Designing a minibinder against 7,8-dihydroneopterin aldolase

The binder covers an exposed strand near the C-terminus of the target, together with the loop leading into it, part of a nearby helix and the N-terminal tail. The target is 7,8-dihydroneopterin aldolase from Rhodospirillales, and the binder has 64 residues. All structures and effects on binding here come from prediction rather than measurement, so they are at best reasonable guesses.

Target sequence: MVARGGARGARGVNDAPDAEGRRRLVFVRGLALQARLGVHPHEKAAPQRVVIGVELAVQDDAAPFSIGADDFRRVVDYERVVKAARAVAASGHTLLVETLAERIAEAALADPRVLRARITVEKPDAFPDAASVGVVIERIRPE

Starting binder: MELVKVEVDDDEDDYTVTGEYRDPETGESIEVFMIIPKDKGFDPDDDDRVIRMARRAFRVLMGI

The two are predicted to dock like this:
Amino acid sequence: MVARGGARGARGVNDAPDAEGRRRLVFVRGLALQARLGVHPHEKAAPQRVVIGVELAVQDDAAPFSIGADDFRRVVDYERVVKAARAVAASGHTLLVETLAERIAEAALADPRVLRARITVEKPDAFPDAASVGVVIERIRPE
Amino acid sequence: MELVKVEVDDDEDDYTVTGEYRDPETGESIEVFMIIPKDKGFDPDDDDRVIRMARRAFRVLMGI
């Protein structure tokens, strides 16, 4: 069951039933950090480089009359997520990449305007024969 | 967690192998991927090899 073709990478939201025009993507790509991460002995001995991507689908109904405004609230939303990613990466040793991504998604969904969070975490140095290896987790706010 | 889907994408300089794993009890899914430079001899048409790369990514990322 192998499919071929198509683009790869951190993808935005989409097609949920749409909320036509009332949803915005906010994203951070390529956030490079040093993190203590992984189960192998050499990973426990020192931090490693990780690359984090965050894509958020944000409900914008709160500003139906100020579409496209340079809204400070939107800026604070992704900055909070970046700060959470840095804090999780700096907090002791995390065994699983999934756990790091889940904590970042949880931080993003703490803002009720965030409807969906898609988190990518890559370990670019994990294999000498690969350019990168990583995980994507998506969490959706329950209605 | 079970591997339910594997894809290979052919990009400019790399192949990307993606595996979707799903927890059969909760229905939650996780996607793992490995980006492989084209000069490493990976055959994207060898389904068994592609599947093994997805499983390799999962094992490293999940610590098993």

The binder's third strand pairs with the target's strand through backbone hydrogen bonds, its first strand follows the tail, and its helix lies against target Phe127 and Val97. Each mutant is compared with the best design so far, initially the starting binder. Replaced residues always belong to the binder, and the partners they touch to the target.

The first mutant combines F33Y, P37A and R56Y. In the third strand, Phe33 lies across target Thr120, Glu122 and Gly134 to Val136, and Pro37 meets Ala130 and Ala131. Helix residue Arg56 touches Phe127 and forms a salt bridge with Asp129. The mutant is predicted to bind far worse. No reliable complex emerges, so the cause cannot be traced.

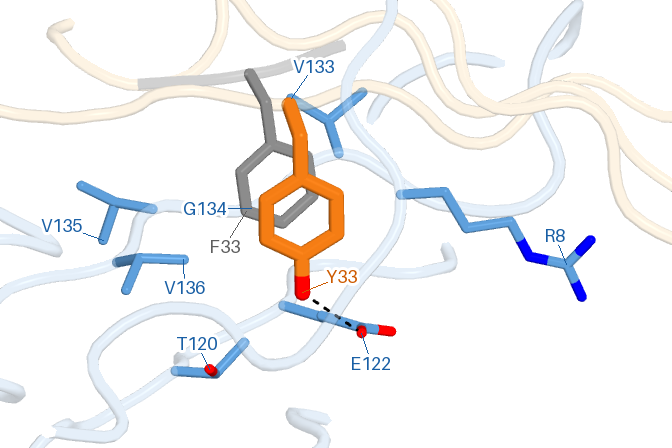
F33Y near target Thr120, Glu122 and Val136, with the old side chain gray, the new one orange and target residues blue. Throughout, dashed lines are the polar contacts of just the one model drawn; the text counts only contacts that most of the models share.

Next come V6Q, V8A and F33M. Val6 and Val8 hydrogen-bond to the tail's backbone, and Phe33 covers the target strand. These replacements are computed to be strongly unfavorable. The binder's placement is again uncertain, though losing an aromatic ring and two strand-favoring valines could weaken both pairings.

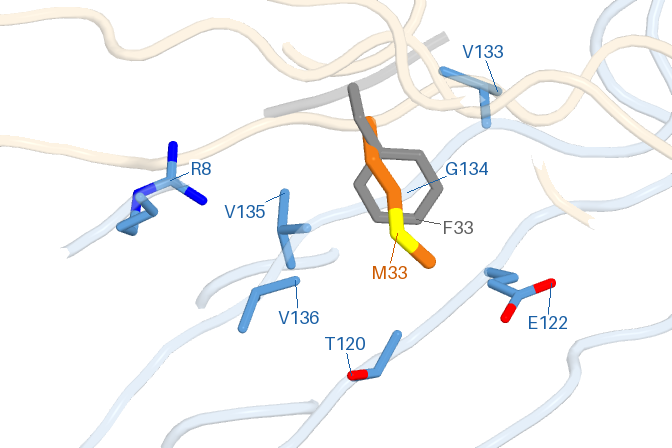
F33M beside target Thr120, Glu122 and Val136.

E7R, F33L and I35Y alter Phe33 along with Glu7, which touches target Ala3, and Ile35, which pairs with Ala131 and Ser132. The set is predicted to impair binding. Tyr35 reaches Ala10, Arg11 and Glu122, but Leu33 retains only Val136 as a packing partner, and Arg7 approaches the like-charged Arg8. Lost coverage and repulsion may outweigh the gains.

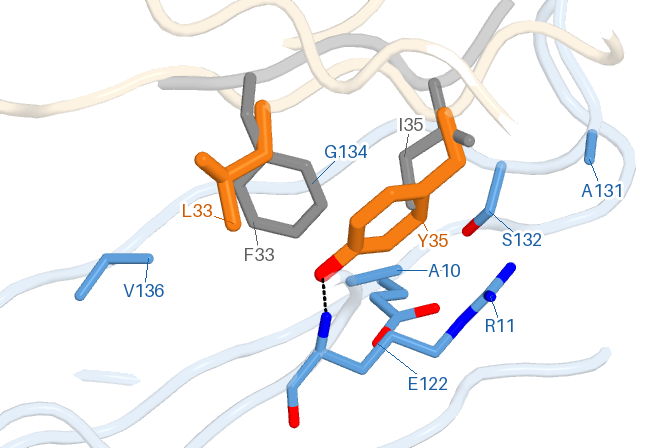
F33L and I35Y with target Arg11, Glu122, Ser132 and Val136.

In I36E, I51M and A57V, strand residue Ile36 starts out grazing target Asp129, while in the helix Ile51 touches Val2 and Ala57 just reaches Val133. Affinity is expected to fall. Val57 gains Phe127 and Val133, and Glu36 meets Ala130, but Met51 leaves the tail and binder Met34 loses Phe127 and Ala130. The losses may count for more.

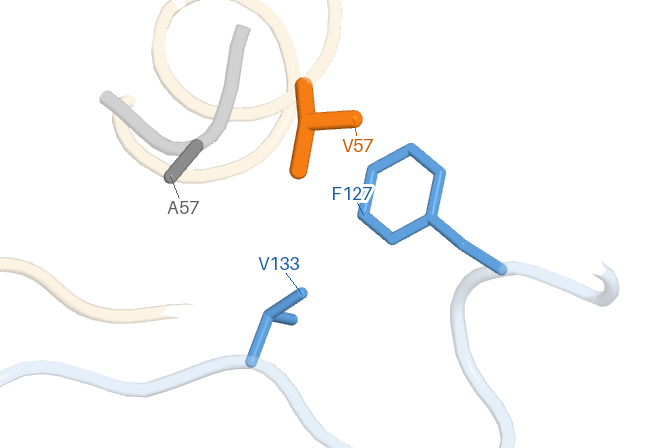
A57V beside target Phe127 and Val133.

S29A, F33Y and K40F change the ring over the target strand, a serine with no lasting partner, and a loop lysine skimming Pro128 and Asp129. This mutant is predicted to bind worse. Tyr33 hydrogen-bonds to Glu122 but loses Thr120, and Phe40 lies against Asp129. An acid is probably a poorer neighbor for phenylalanine than for lysine.

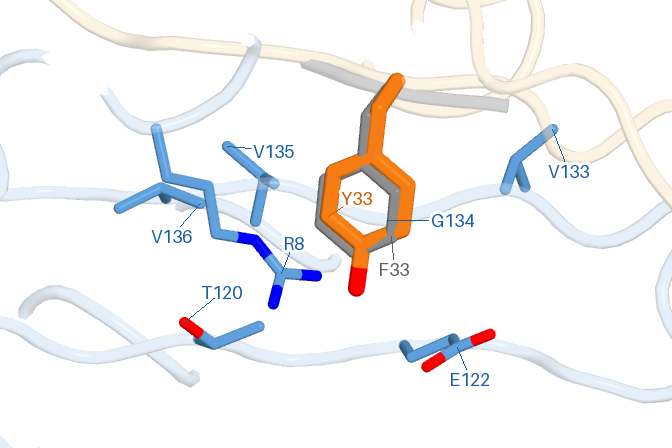
F33Y with target Thr120, Glu122 and Val136.

The next mutant carries V8A, D46H and A57Y. Val8 pairs with target Ala3 and Gly5, while loop residue Asp46 and Ala57 only brush Arg4 and Val133, respectively. Predicted binding is about unchanged. The binder shifts, and Tyr57 touches Phe127 and hydrogen-bonds to Asp129, perhaps offsetting lost tail contacts. The starting design stays.

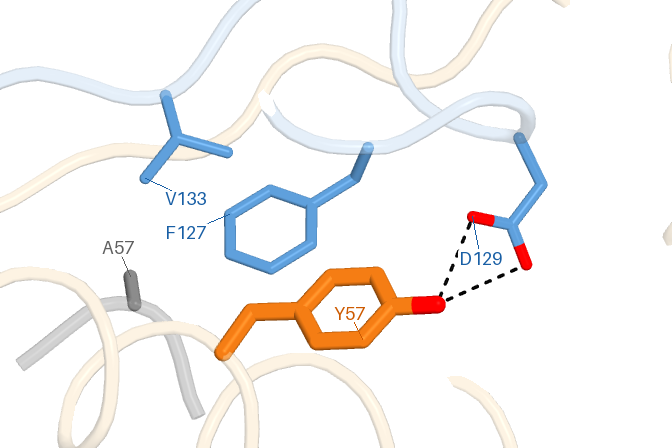
A57Y among target Phe127, Asp129 and Val133.

Now take S29E, E31D and A57L. Ser29 has no regular partner, Glu31 pairs with target Val136 and forms a salt bridge with Arg118, and Ala57 hardly reaches Val133. The combination is expected to enhance affinity, and it becomes the best design so far. Leu57 rests against Phe127 and Val133, Asp31 keeps the backbone bond without the salt bridge, and Glu29 grazes Arg11. Filling the hydrophobic gap may help, although valine made the same contacts in a less favorable mutant.

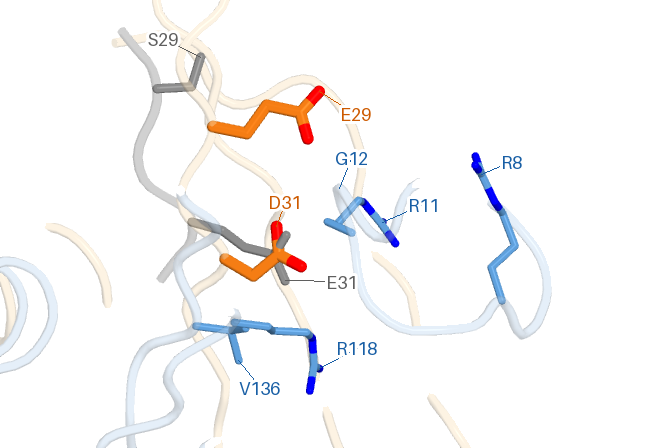
E31D and S29E with target Arg11, Arg118 and Val136.

On this new background come L3Q, V4S and I35V. In the first strand, Leu3 touches target Val2 and Val4 skims the tail, while Ile35 pairs with Ala131 and Ser132. Binding is predicted to be greatly impaired. Val35 preserves its contacts, but Gln3 and Ser4 sit clear of the target. Two polar replacements may unsettle the first strand.

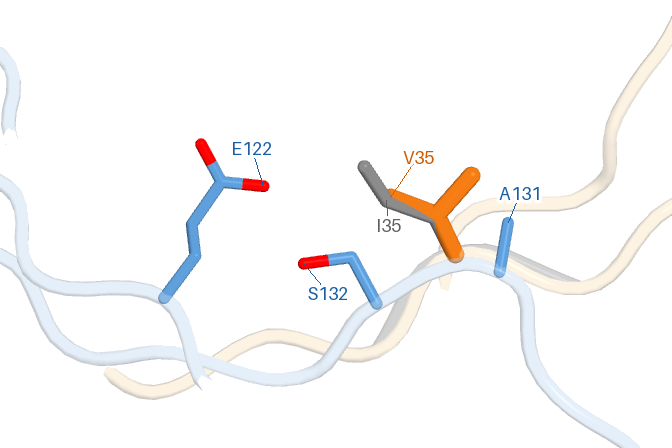
I35V beside target Glu122, Ala131 and Ser132.

V8P, V50S and L61F replace Val8, which touches target Arg4, and two helix residues: Val50, marginally near Arg4, and Leu61, against Gly134 and Val135. The result is computed to be highly unfavorable. Phe61 adds Val97, Lys123, Phe127 and Val133, yet the binder shifts and tail hydrogen bonds disappear. Proline lacks the amide hydrogen used in strand pairing, and the larger ring may also displace the helix.

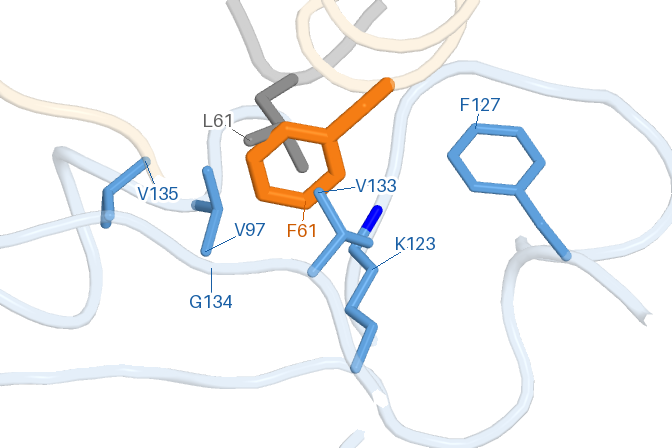
L61F among target Val97, Phe127, Val133 and Val135.

With I30A, V50T and L61K, the same helix positions change alongside Ile30, a strand residue touching target Glu98, Val135 and Ile137. A large drop in affinity is expected. Ala30 scarcely reaches the surface, and Thr50 and Lys61 make no lasting contact. A short side chain and a charged one probably leave the nonpolar patch around Val135 poorly covered.

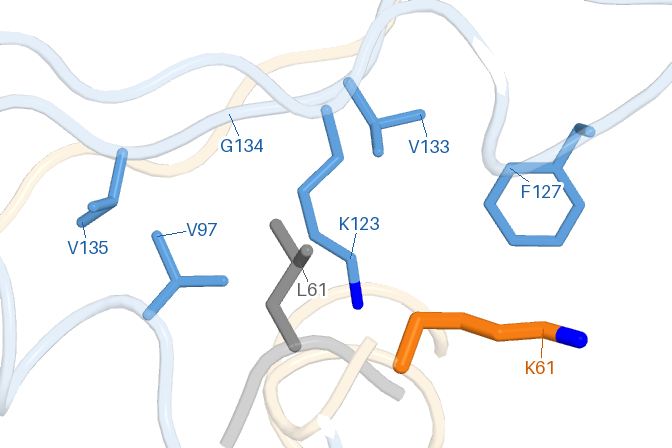
L61K near target Val97, Val133 and Val135.

K5R, E7P and F33M come next. Lys5 sits near the like-charged target Arg11, Glu7 skirts the tail, and Phe33 spans the strand. The mutant is predicted to bind much worse. Arg5 and Pro7 touch Ala3 and Ala7, respectively, but Met33 holds only Glu122 and Gly134. A flexible chain seems a poor substitute for the flat ring, and proline may distort the first strand.

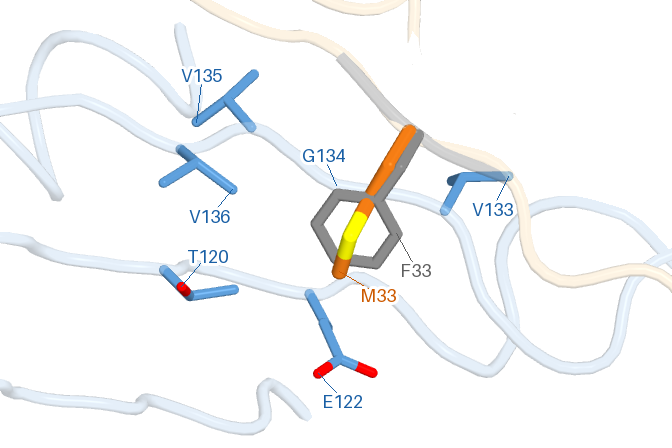
F33M with target Thr120, Glu122, Gly134 and Val136.

V4W, F33A and P44G involve Val4 at the tail's fringe, Phe33 on the strand, and loop residue Pro44, whose backbone hydrogen-bonds to target Arg4. Together they are predicted to impair binding severely. No dependable arrangement is found. Removing the ring is a plausible cause, though the other replacements could disturb the fold.

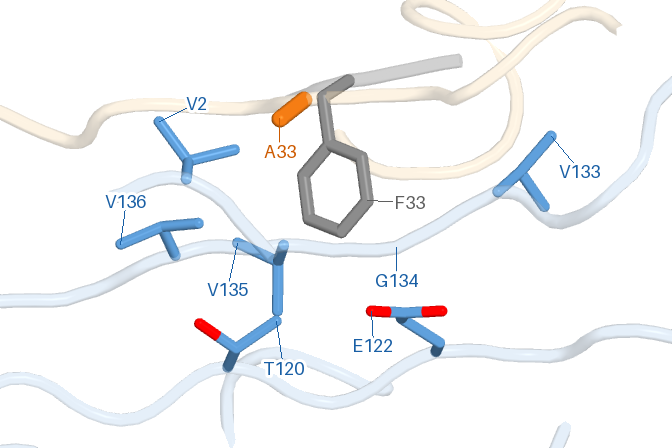
F33A near target Thr120, Glu122, Val133 and Val136.

Consider E7Q, I30V and I35V. Glu7 lightly meets the tail, Ile30 touches target Glu98, Val135 and Ile137, and Ile35 lies on Ala131 and Ser132. The computed effect is roughly neutral, and the mutant is not kept. Gln7 remains peripheral, Val30 loses Val135, and Val35 keeps both partners. This suggests that the earlier loss with I35V arose from L3Q or V4S.

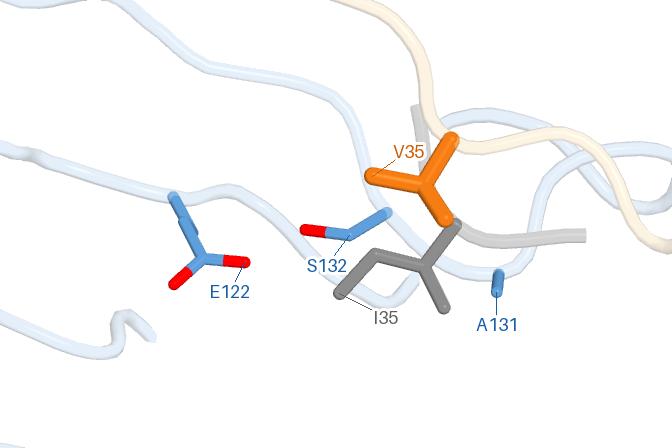
I35V next to target Glu122, Ala131 and Ser132.

D9E, E28R and V60A replace two strand acids that lack regular partners and a helix valine touching target Phe127. The mutant is predicted to bind better and becomes the best design so far. Arg28 forms a salt bridge with Glu102 and lies along Arg139 despite their like charges, while the backbone of binder Glu29 gains a hydrogen bond to Arg139. Glu9 and Ala60 touch only lightly. The charge reversal is a likely contributor, but it is not tested alone.

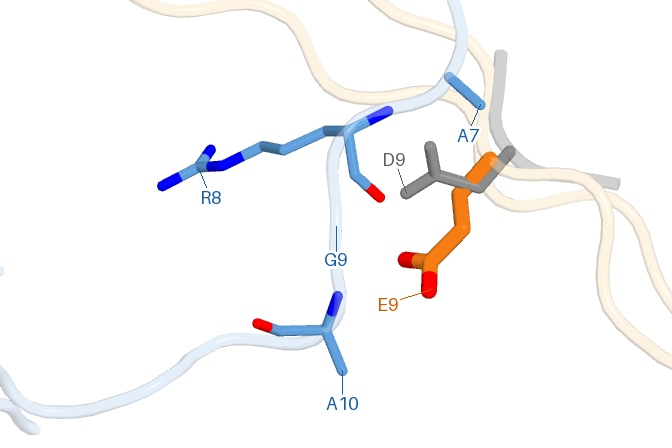
D9E near target Ala7, Arg8 and Gly9.

Starting from that design, E12M, E20V and I64Q change two loop residues and one in the second strand, none in sustained contact with the target. Affinity is expected to stay about level, and these replacements are dropped. Only Val20 comes close, grazing Arg11, so the positions probably contribute little.

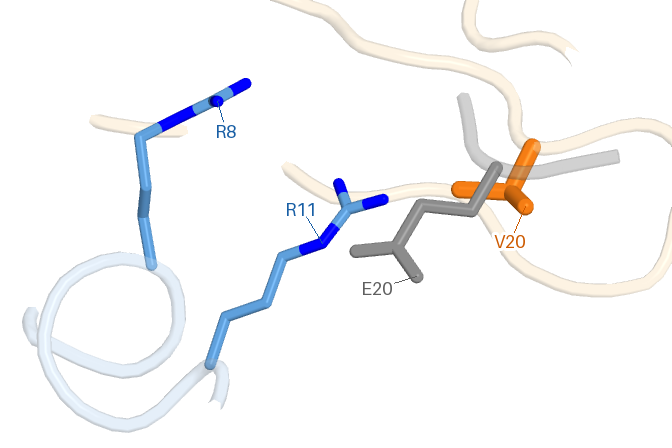
E20V near target Arg8 and Arg11.

In K5P, E7Q and G63N, Lys5 begins against target Ala3, Glu7 touches Gly5 and forms a salt bridge with Arg8, and loop residue Gly63 skims Val39 and Leu96. The set is computed to be unfavorable. Asn63 settles against both neighbors, but the binder shifts and positions 5 and 7 lose the tail. Since E7Q was tolerated before, proline in the strand is a reasonable suspect.

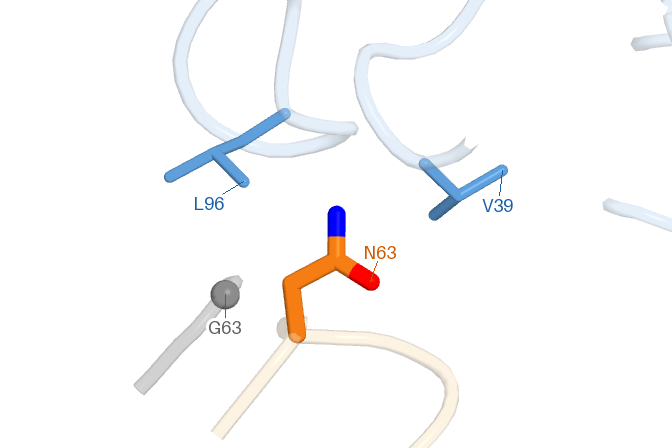
G63N beside target Val39 and Leu96.

V4Q, K5R and E7I alter Lys5 and Glu7 again, along with Val4, now backbone-bonded to target Ala3. Little change in binding is predicted, and the best design so far stands. The new residues make at most faint contact, while binder Val6 and Val8 gain backbone bonds to the tail. The tail apparently accepts more than one alignment.

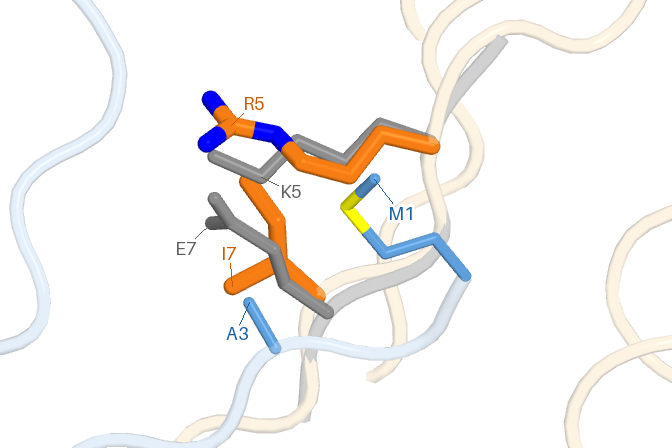
K5R and E7I with target Met1 and Ala3, the old binder superimposed on the new pose.

R28Y, V32T and P37Y all fall in the third strand. Arg28 engages target Glu102 and Arg139, Val32 brushes Gly134 and Val135, and Pro37 touches Ala130 and Ala131. They are expected to reduce affinity sharply. Tyr28 trades the salt bridge for a hydrogen bond, Thr32 stays marginal, and Tyr37 loses Ala130. Binder Glu29 also loses Arg139, so both ends of the strand may loosen.

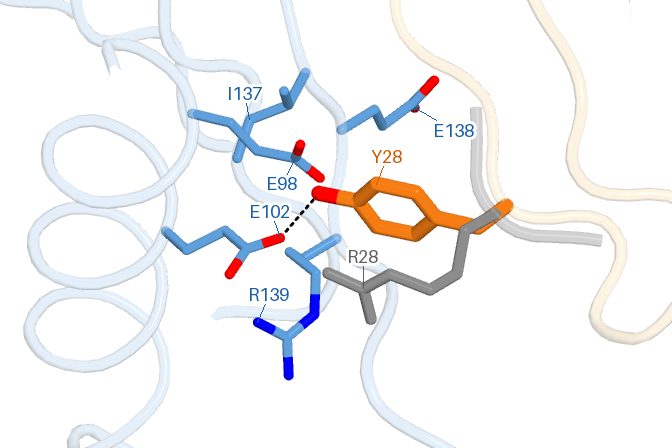
R28Y with target Glu98, Glu102 and Arg139.

E29S, I30V and D31S change a consecutive stretch, in which Glu29 and Asp31 use their backbones to bond to target Arg139 and Val136, flanking Ile30 on Glu98, Val135 and Ile137. This mutant is predicted to bind worse. Both bonds survive, and Val30 loses Val135, as it did without apparent cost before. The contacts explain little, though removing two acids near target arginines may weaken attraction.

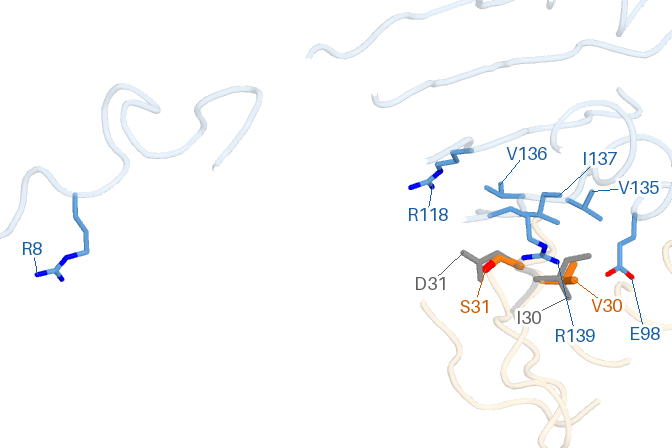
I30V and D31S with target Arg118, Val135, Val136 and Arg139.

The best design overall carries S29E, E31D and A57L together with D9E, E28R and V60A. It is predicted to bind far better than the starting design, with a confidently modelled interface.

Final binder: MELVKVEVEDDEDDYTVTGEYRDPETGREIDVFMIIPKDKGFDPDDDDRVIRMARRLFRALMGI

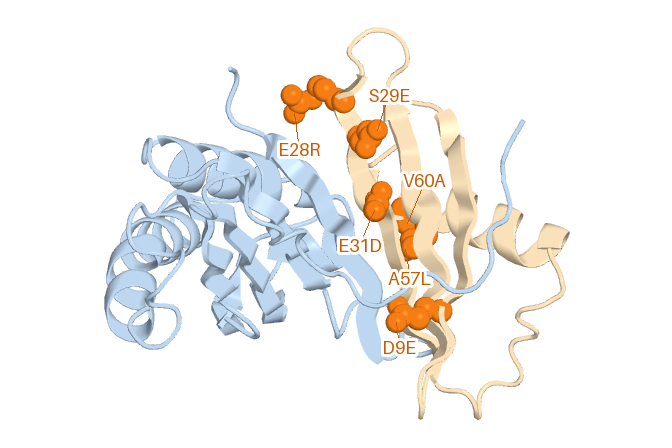
The final complex, with the target pale blue, the binder pale orange and side chains that differ from the start as orange spheres.

The predictions favor a binder that extends the target's sheet, with positions 31, 33 and 35 hydrogen-bonding to the backbone between target Ala131 and Val136. Phenylalanine is preferred at 33, since every mutant replacing it is predicted to bind worse, although other replacements always accompany it. Positions 30 and 35 suit isoleucine or valine, and 37 suits proline. In the helix, leucines at 57 and 61 cover the nonpolar surface around target Phe127, Val133 and Val97. At the edge, the favored pattern is arginine at 28, facing target Glu102, with acids at 29 and 31.

The first strand tolerates more variety, and its backbone pairing with the tail appears to matter more than any one salt bridge. The predictions argue against prolines in that strand, polar residues at both 3 and 4, and stripping nonpolar side chains from the surface around target Val135.